Scientist: An arginine stands out on one helix of the target, orotidine 5'-phosphate decarboxylase, in a site rich in acidic residues and loops.

The target sequence is: MPEPAGLPVGRSPFGERLAGAMAARGPLCVGVDPHPSLLAAWGLTDDAEGLRRFSAAVLEGVADVAAALKPQVALYERHGSAGIAALEELLAASADAGLLTIADAKRGDIGSTMAAYAEAWLGEGSPLAADAVTLSPYLGFESLRPALDTAAETGRGVFVLALTSNPEGASVQHVGGEASVARRIVDAAAAENRRYAGAERGHGSVGLVVGATVGDAIGRLGLDLAAMGGPILAPGLGAQGATPAVLKETFGAAYTRVLGTSSRDILAGGPGPQGVRARAERTLEGLRG

Our 93-residue minibinder starts as: NLQEVYEKMMAVLRRIEEKTGDEEAVKAMELLRKIHSGEGTGEDVQELVRIVRRLVRKYSRDSPPEVIELVLELRDLFWQYFRLLRELARARR

Predicted structure:
């Protein structure tokens, strides 16, 4: 009897799908961050049921407004298996609604352990699979090879941490001057994207996390984000004083690849999906302007 | 064993349809059969993935316990099936 053929990929590359969503809807990513204080402000319990109701309302509010949804995985994990089940439900519902998902899991490991993370977050058939996952490169960019390869095989993407806004990040990311850790991560992502079509248009499936409030560090470290060839996930829009004008100034020529990411400002519009939508639309208007 | 997982998934999907009347379980069986025979396209795989995720989401809560058990079993078998398929594809390269 013939054996089944290998698993065909029926999904266009993540970078092309994200570029399309940004062109059609604008460059907004909505963070789904069910912090206990936010759940309480919505009148929800700090448990898996509260997570489910919160997640559903955010999705309903922004499904046809945002280019992507970014669940903060830690805020589901803290509720154990029931929290992970709520995350699986959100990921499934988002896929059904046609909204791209970026699992903010910040995974990083080596060898077969990194392969297991890649299976979970990027593997076809996994209940945790998202359109992209965030990765920590502390163990070396090439330690992420299992995730880079699985993402490419399944038409999914990755966002590798490069330059974050928290003050502690500088003690690692900025070290090395012109050969800084951040610079090496940017250059490695660029090289990875050049392996595939679309990089010249910025439609690579390997993106970077670069915080919205990093100021002049991009220039000081010589980071060529425009030539990197993939999307930039920029957390910190709104709540930390990063306006759309600040994003444009900060990212310069790379701004067209920036997915502006806001959470608290948008989620403050709850508890209903209509208020969340209104906040998302206002934020998006600013990004366009 | 891939064939064993396939047969278990078909049986579970059949029982989900019997207990719920949900026609998507029938469609999932049709897609799974096509994929298992080597005739499935990438679109067939994506549609099957969406259907299985939808069935699990729809019935994993607020359903009779027997139905909950069936969809959770489906989720686990489905994941096993695709892991085995990927392992086979990698071994052939």
């Amino acid at each position: 009897m013939p054996e089944p053929a290998g698993l065909p990929v029926g999904r266009s590359p993540f970078g092309e799908r994200l570029a399309g969503a940004m062109a059609a809807r604008g460059p907004l990513c909505v963070g789904v961050d069910p912090h206990p204080s936010l759940l309480a402000a919505w009148g929800l319990t700090d448990d898996a049921e509260g997570l489910r109701r919160f997640s559903a309302a955010v999705l309903e509010g922004v499904a046809d407004v945002a280019a992507a949804l970014k669940p903060q995985v830690a805020l589901y994990e803290r509720h154990g298996s029931a929290g992970i089940a709520a995350l699986e439900e959100l990921l499934a519902a988002s896929a059904d609604a046609g909204l791209l998902t970026i699992a903010d899991a910040k995974r990083g490991d080596i060898g077969s352990t990194m392969a297991a993370y890649a299976e979970a977050w990027l593997g076809e058939g996994s209940p945790l699979a998202a359109d992209a996952v965030t990765l920590s490169p502390y163990l070396g960019f090439e330690s992420l090879r299992p995730a880079l390869d699985t993402a490419a095989e399944t038409g999914r993407g990755v966002f590798v941490l490069a330059l974050t806004s928290n003050p502690e990040g500088a003690s690692v990311q900025h070290v090395g001057g012109e050969a800084s850790v951040a610079r090496r991560i940017v250059d490695a992502a660029a090289a990875e994207n050049r392996r595939y079509a679309g990089a010249e248009r910025g439609h690579g499936s390997v993106g970077l996390v670069v915080g919205a409030t990093v100021g002049d560090a991009i220039g000081r470290l010589g980071l060529d984000l425009a030539a990197m060839g993939g999307p930039i996930l920029a957390p910190g829009l709104g709540a930390q004083g990063a306006t759309p004008a600040v994003l444009k100034e900060t990212f310069g020529a790379a701004y067209t690849r920036v997915l502006g990411t806001s959470s608290r400002d948008i989620l403050a519009g709850g508890p209903g999906p209509q208020g969340v939508r209104a906040r998302a639309e206002r934020t998006l208007e600013g990004l366009r302007g | 064993n891939l064939q064993e997982v396939y047969e278990k998934m078909m049986a579970v999907l059949r029982r989900i349809e019997e207990k719920t009347g949900d026609e998507e379980a029938v469609k999932a069986m049709e897609l799974l059969r096509k994929i298992h025979s080597g005739e499935g396209t990438g679109e067939d795989v994506q549609e099957l993935v969406r259907i299985v995720r939808r069935l699990v989401r729809k019935y994993s809560r607020d359903s009779p316990p027997e139905v909950i058990e069936l969809v959770l079993e489906l989720r686990d078998l489905f994941w096993q099936y695709f892991r085995l398929l990927r392992e086979l594809a990698r071994a052939r390269r």

What evidence do we have?

Colleague: Every structure and outcome is computed; none is measured. Each round makes substitutions in the binder and is compared with the baseline, the best design so far.

Scientist: What does R61->K do, in the loop after helix 3?

Colleague: The modelled interaction gets weaker. Binder R61 rests against that arginine, target R52, despite their like charges. With lysine the binder's placement is uncertain, so positive charge alone seems insufficient.

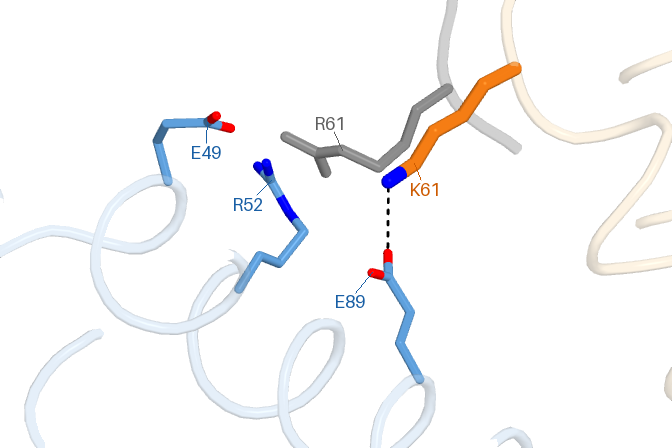
R61->K near target E49, R52 and E89, with the old side chain gray, the new one orange and target residues blue. Each close-up shows one of several predicted models, with close polar atoms joined by dashes; the text goes by what most predictions agree on, which may be fewer bonds.

Scientist: And F78->W, on helix 4?

Colleague: It is a far poorer predicted binder. F78 lies against target G125, and tryptophan yields no reliable pose. The larger ring may not fit so close to the target's backbone.

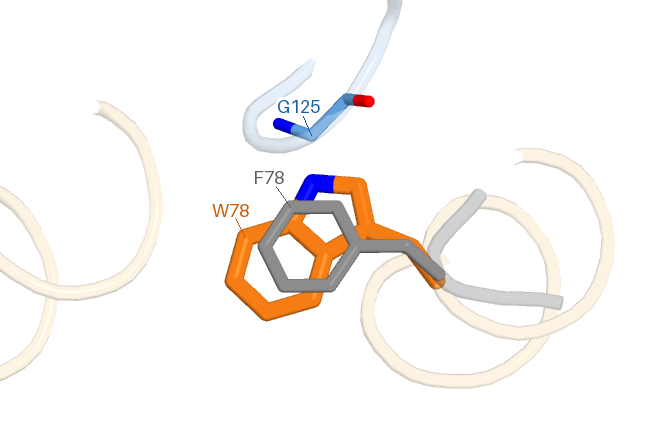
F78->W beside target G125.

Scientist: How about R92->V, near the end of helix 4?

Colleague: It scores level with the baseline. A hydrogen bond to the backbone of target P4 gives way to packing on that proline. A few contacts shift elsewhere, with no net benefit.

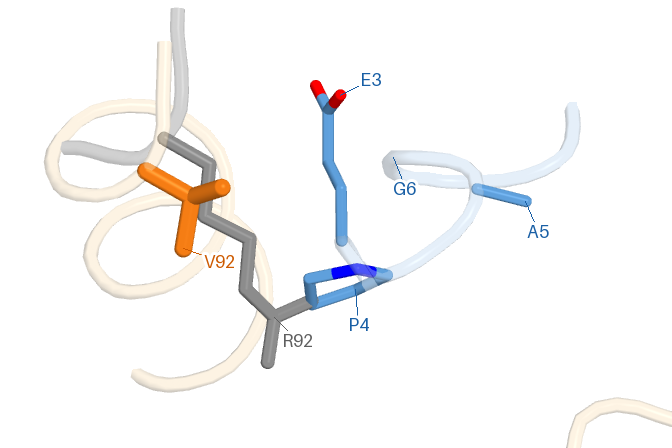
R92->V with target E3, P4, A5 and G6.

Scientist: What comes of Q46->R, on helix 3?

Colleague: The modelled interface deteriorates. Glutamine packs against target G10 and hydrogen-bonds to R11, whereas arginine bonds to the G10 backbone and leans on R11. Bringing positive charges together may be the cost.

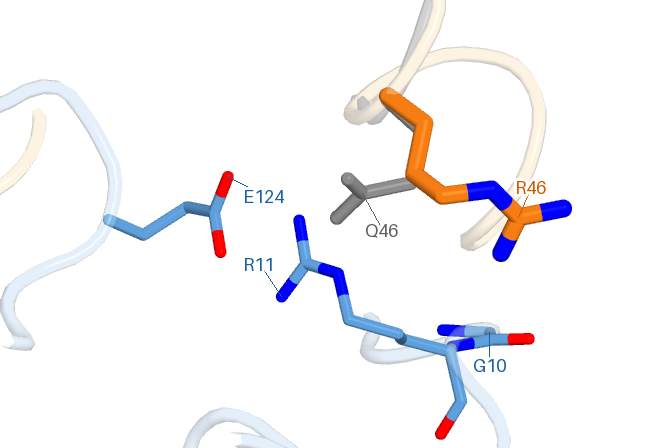
Q46->R with target G10, R11 and E124.

Scientist: Take G38->Q + F82->L, in the loop after helix 2 and on helix 4.

Colleague: The pair scores far below the baseline. G38 only grazes target P4 and A5, while F82 nestles against L7, E124 and G125. The variant has no dependable placement. Losing the ring could matter, as could crowding at 38, but the effects cannot be separated.

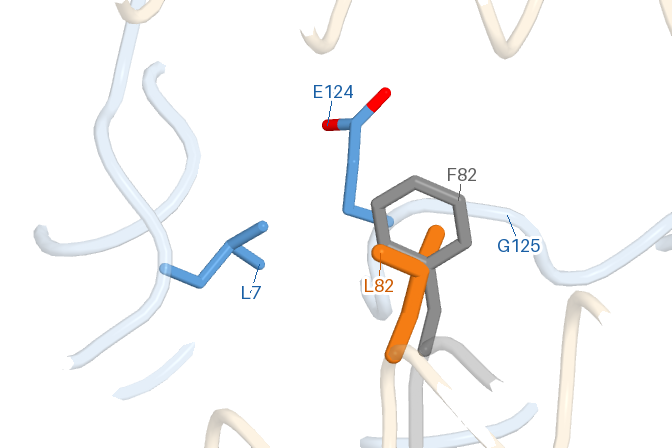
F82->L with target L7, E124 and G125.

Scientist: What about R93->Q, at the binder's C-terminus?

Colleague: The predicted binding is essentially unchanged. The salt bridge to target E153 disappears and glutamine finds no lasting partner, which suggests this terminal bridge is dispensable.

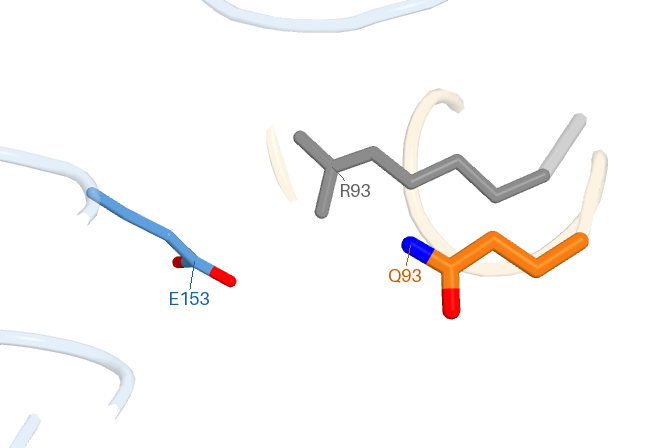
R93->Q near target E153.

Scientist: Suppose we reverse a charge with R61->E?

Colleague: The modelled interaction gets much weaker. Glutamate might seem a natural partner for target R52, yet no convincing pose emerges. Target E49 and E89 are also nearby and may repel it.

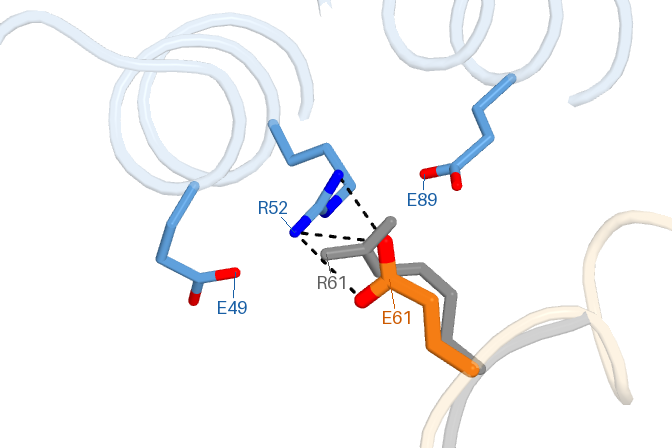
R61->E with target E49, R52 and E89.

Scientist: How does G38->A fare?

Colleague: It scores about the same. Like glycine, alanine merely brushes the target's N-terminal loop, so the methyl appears tolerated without adding useful packing.

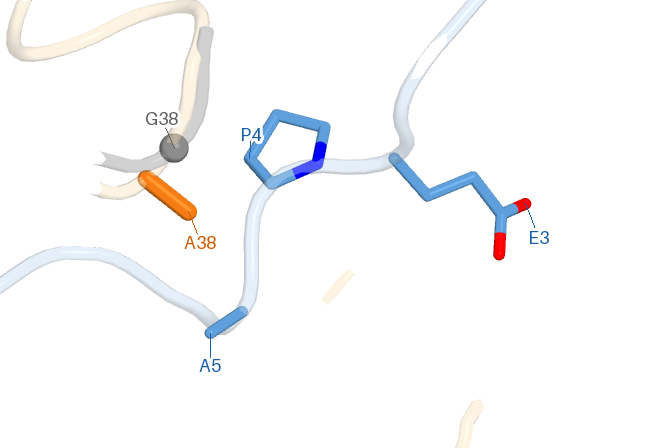
G38->A beside target E3, P4 and A5.

Scientist: And W79->F, on helix 4?

Colleague: That is a better predicted binder, and it becomes the baseline. Phenylalanine covers the same target residues as tryptophan: E119, G125, S126 and P127. The smaller ring may sit more comfortably, though the contacts alone don't explain the gain.

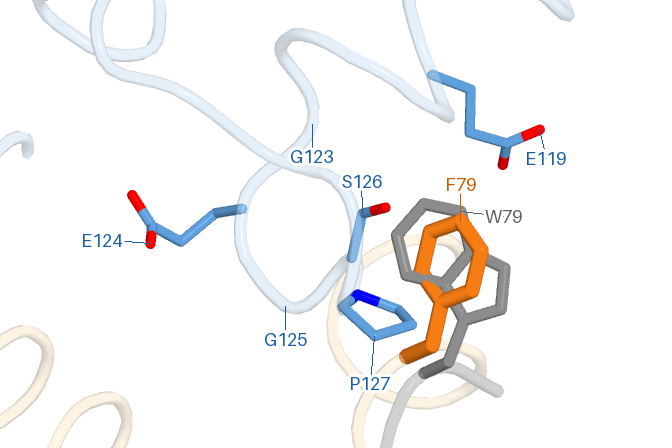
W79->F with target E119 and the loop from G123 to P127.

Scientist: What happens with R86->I, further along that helix?

Colleague: The modelled interface deteriorates. In this baseline, R86 forms a salt bridge with target E119, packs against G123 and hydrogen-bonds to the E124 backbone. Isoleucine loses these and only skims E153, so a long, charged hydrogen-bond donor probably suits this spot.

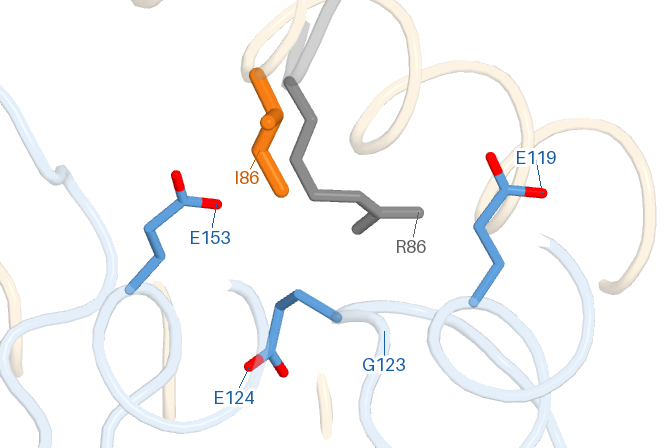
R86->I with target E119, G123, E124 and E153.

Scientist: Does Q3->R, on helix 1, change anything?

Colleague: The modelled interaction holds steady. Glutamine has only a glancing contact with target M1, and arginine an equally faint one with E3, so the position looks peripheral.

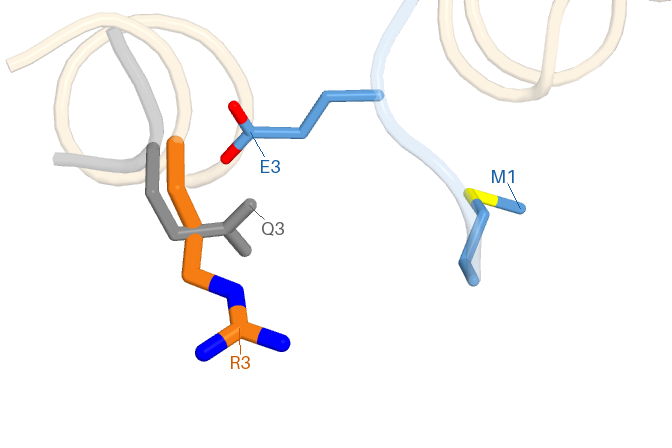
Q3->R near target M1 and E3.

Scientist: What of R61->I?

Colleague: It scores far below the baseline, where R61 now makes salt bridges with target E49 and E89 while resting on R52. Isoleucine leaves the pose unresolved, plausibly because it offers these charged neighbours no polar partner.

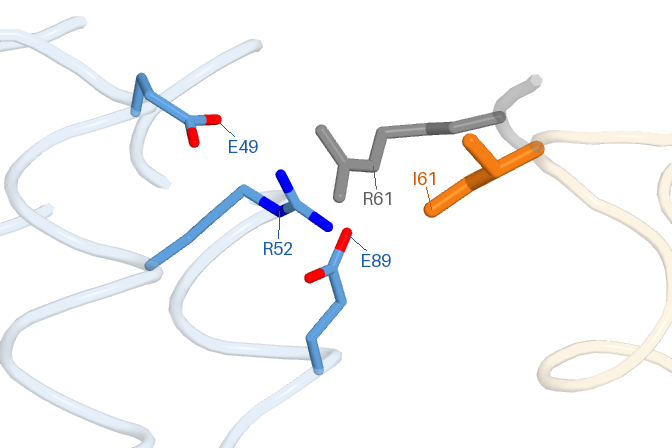
R61->I with target E49, R52 and E89.

Scientist: How about T41->S + F78->N, in the loop before helix 3 and on helix 4?

Colleague: The modelled interface improves, and both substitutions join the baseline. Serine, like threonine, scarcely reaches target P8, and asparagine eases off G125. Binder V45, V49 and L85 gain packing on target E124, G125 and G6, respectively, although Q46 stops packing on G10. Less bulk at 78 may let the helices settle, consistent with the tryptophan result, but neither substitution earns the credit alone.

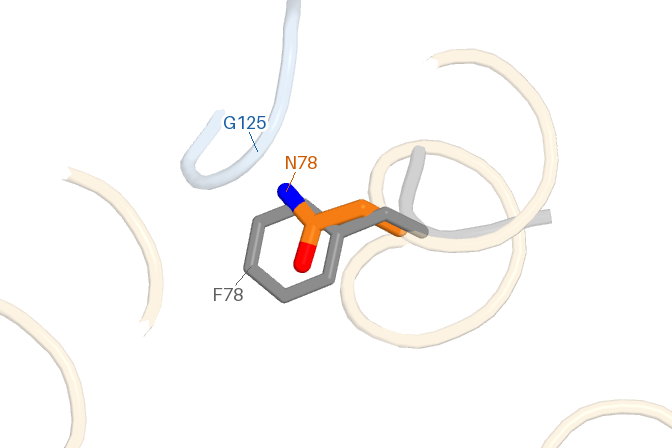
F78->N beside target G125.

Scientist: And R57->D, on helix 3?

Colleague: The result is a far poorer predicted binder. R57 lies across target E89 and A93 and forms a salt bridge with D96. Aspartate gives no trustworthy pose, probably because it is short and sets a negative charge against an acidic helix.

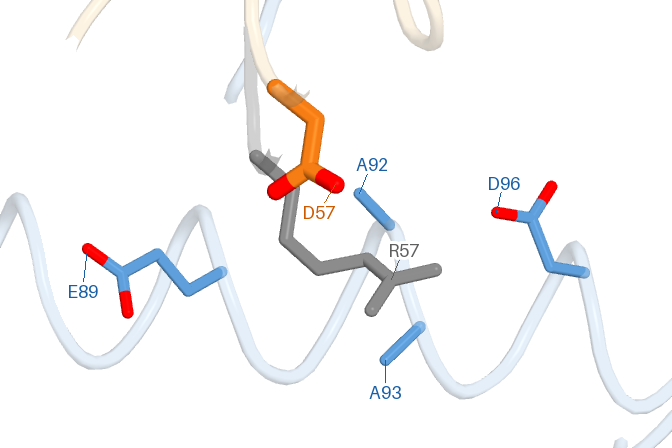
R57->D with target E89, A92, A93 and D96.

Scientist: What does Q46->V do?

Colleague: The modelled interaction gets stronger, so valine is carried forward. Here glutamine hydrogen-bonds to the backbone of target G10 and packs against R11; valine gives up the bond and packs against both. Given the arginine result, compact, uncharged packing seems to matter more than that hydrogen bond.

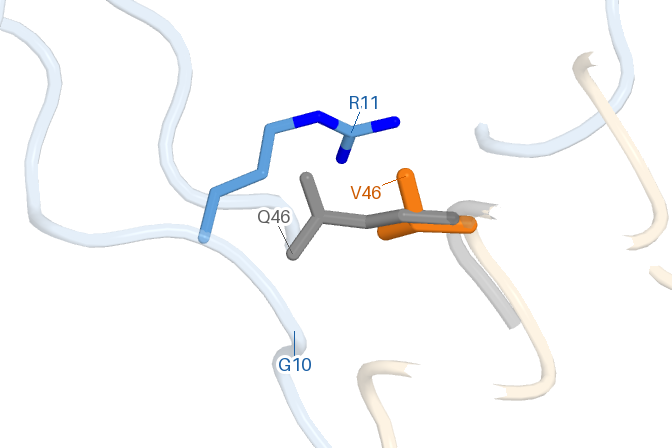
Q46->V with target G10 and R11.

Scientist: Consider S37->E + R61->H, the first of them on helix 2.

Colleague: Together they score on a par with the baseline. Serine's faint contact with target P2 is gone, and binder R86 loses its bridge to target E119. Histidine still rests on target R52, and hydrogen-bonds to it and to E89, replacing arginine's salt bridge there. A flat, hydrogen-bonding group may be what 61 needs, which would fit the lysine, glutamate and isoleucine results, though histidine is not tested alone.

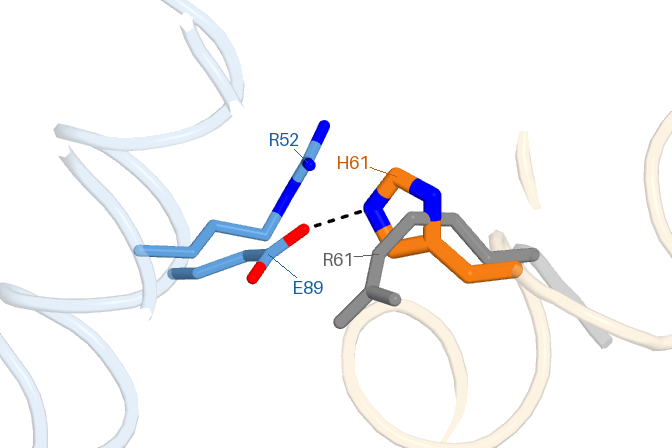
R61->H with target R52 and E89.

Scientist: And I35->V + R54->N, on helices 2 and 3?

Colleague: They make a poorer predicted binder. Position 35 hardly meets target P4 either way. R54 packs against target D96 and forms a salt bridge with it, while asparagine barely reaches it. Binder R50 takes up a bridge to D96, but binder R53 ends up near the like charge of target R156. Losing R54 is a plausible cause, although the valine could contribute.

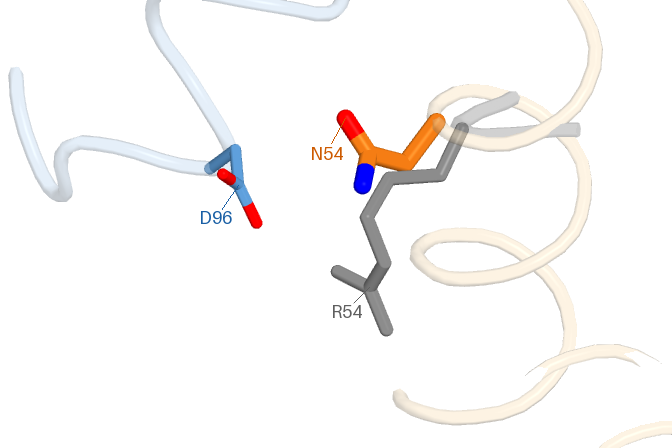
R54->N beside target D96.

Scientist: Which design comes out best overall?

Colleague: The one carrying T41->S + Q46->V + F78->N + W79->F. It scores far above the starting design, and its interface is confidently predicted.

Its sequence is: NLQEVYEKMMAVLRRIEEKTGDEEAVKAMELLRKIHSGEGSGEDVVELVRIVRRLVRKYSRDSPPEVIELVLELRDLNFQYFRLLRELARARR

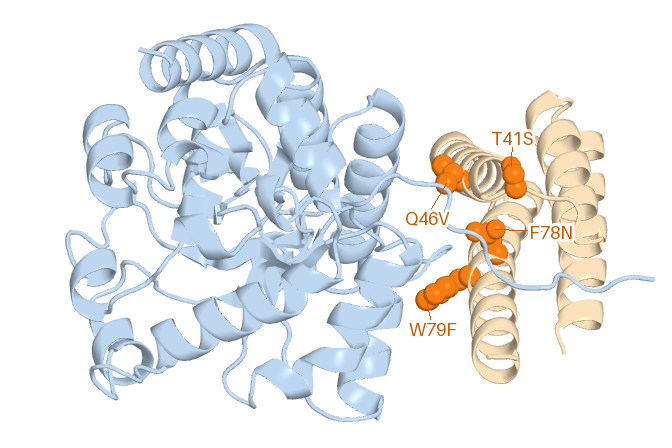
The whole final complex, with the target pale blue, the binder pale orange and side chains that differ from the start as orange spheres.

Scientist: So what does this target want from a binder?

Colleague: The predictions favor an interface carried by helices 3 and 4, with arginines facing the acidic residues: binder R57 and probably R54 at target D96, and R86 at E119. Binder R53 and R75 also reach the target, at the P127 and A129 backbone and at E88, but are untested. Position 61 suits arginine, or possibly histidine, against target R52 and E89.

Along the target's loops they favor modest nonpolar side chains: valine at binder 46, phenylalanine at 79 and perhaps at 82. A smaller residue at 78, seen together with serine at 41, also does well. Binder positions 3, 92 and 93 tolerate the changes tried, as does alanine at 38.

The predictions argue against acids at 57 or 61, lysine or isoleucine at 61, isoleucine at 86, arginine at 46 and tryptophan at 78.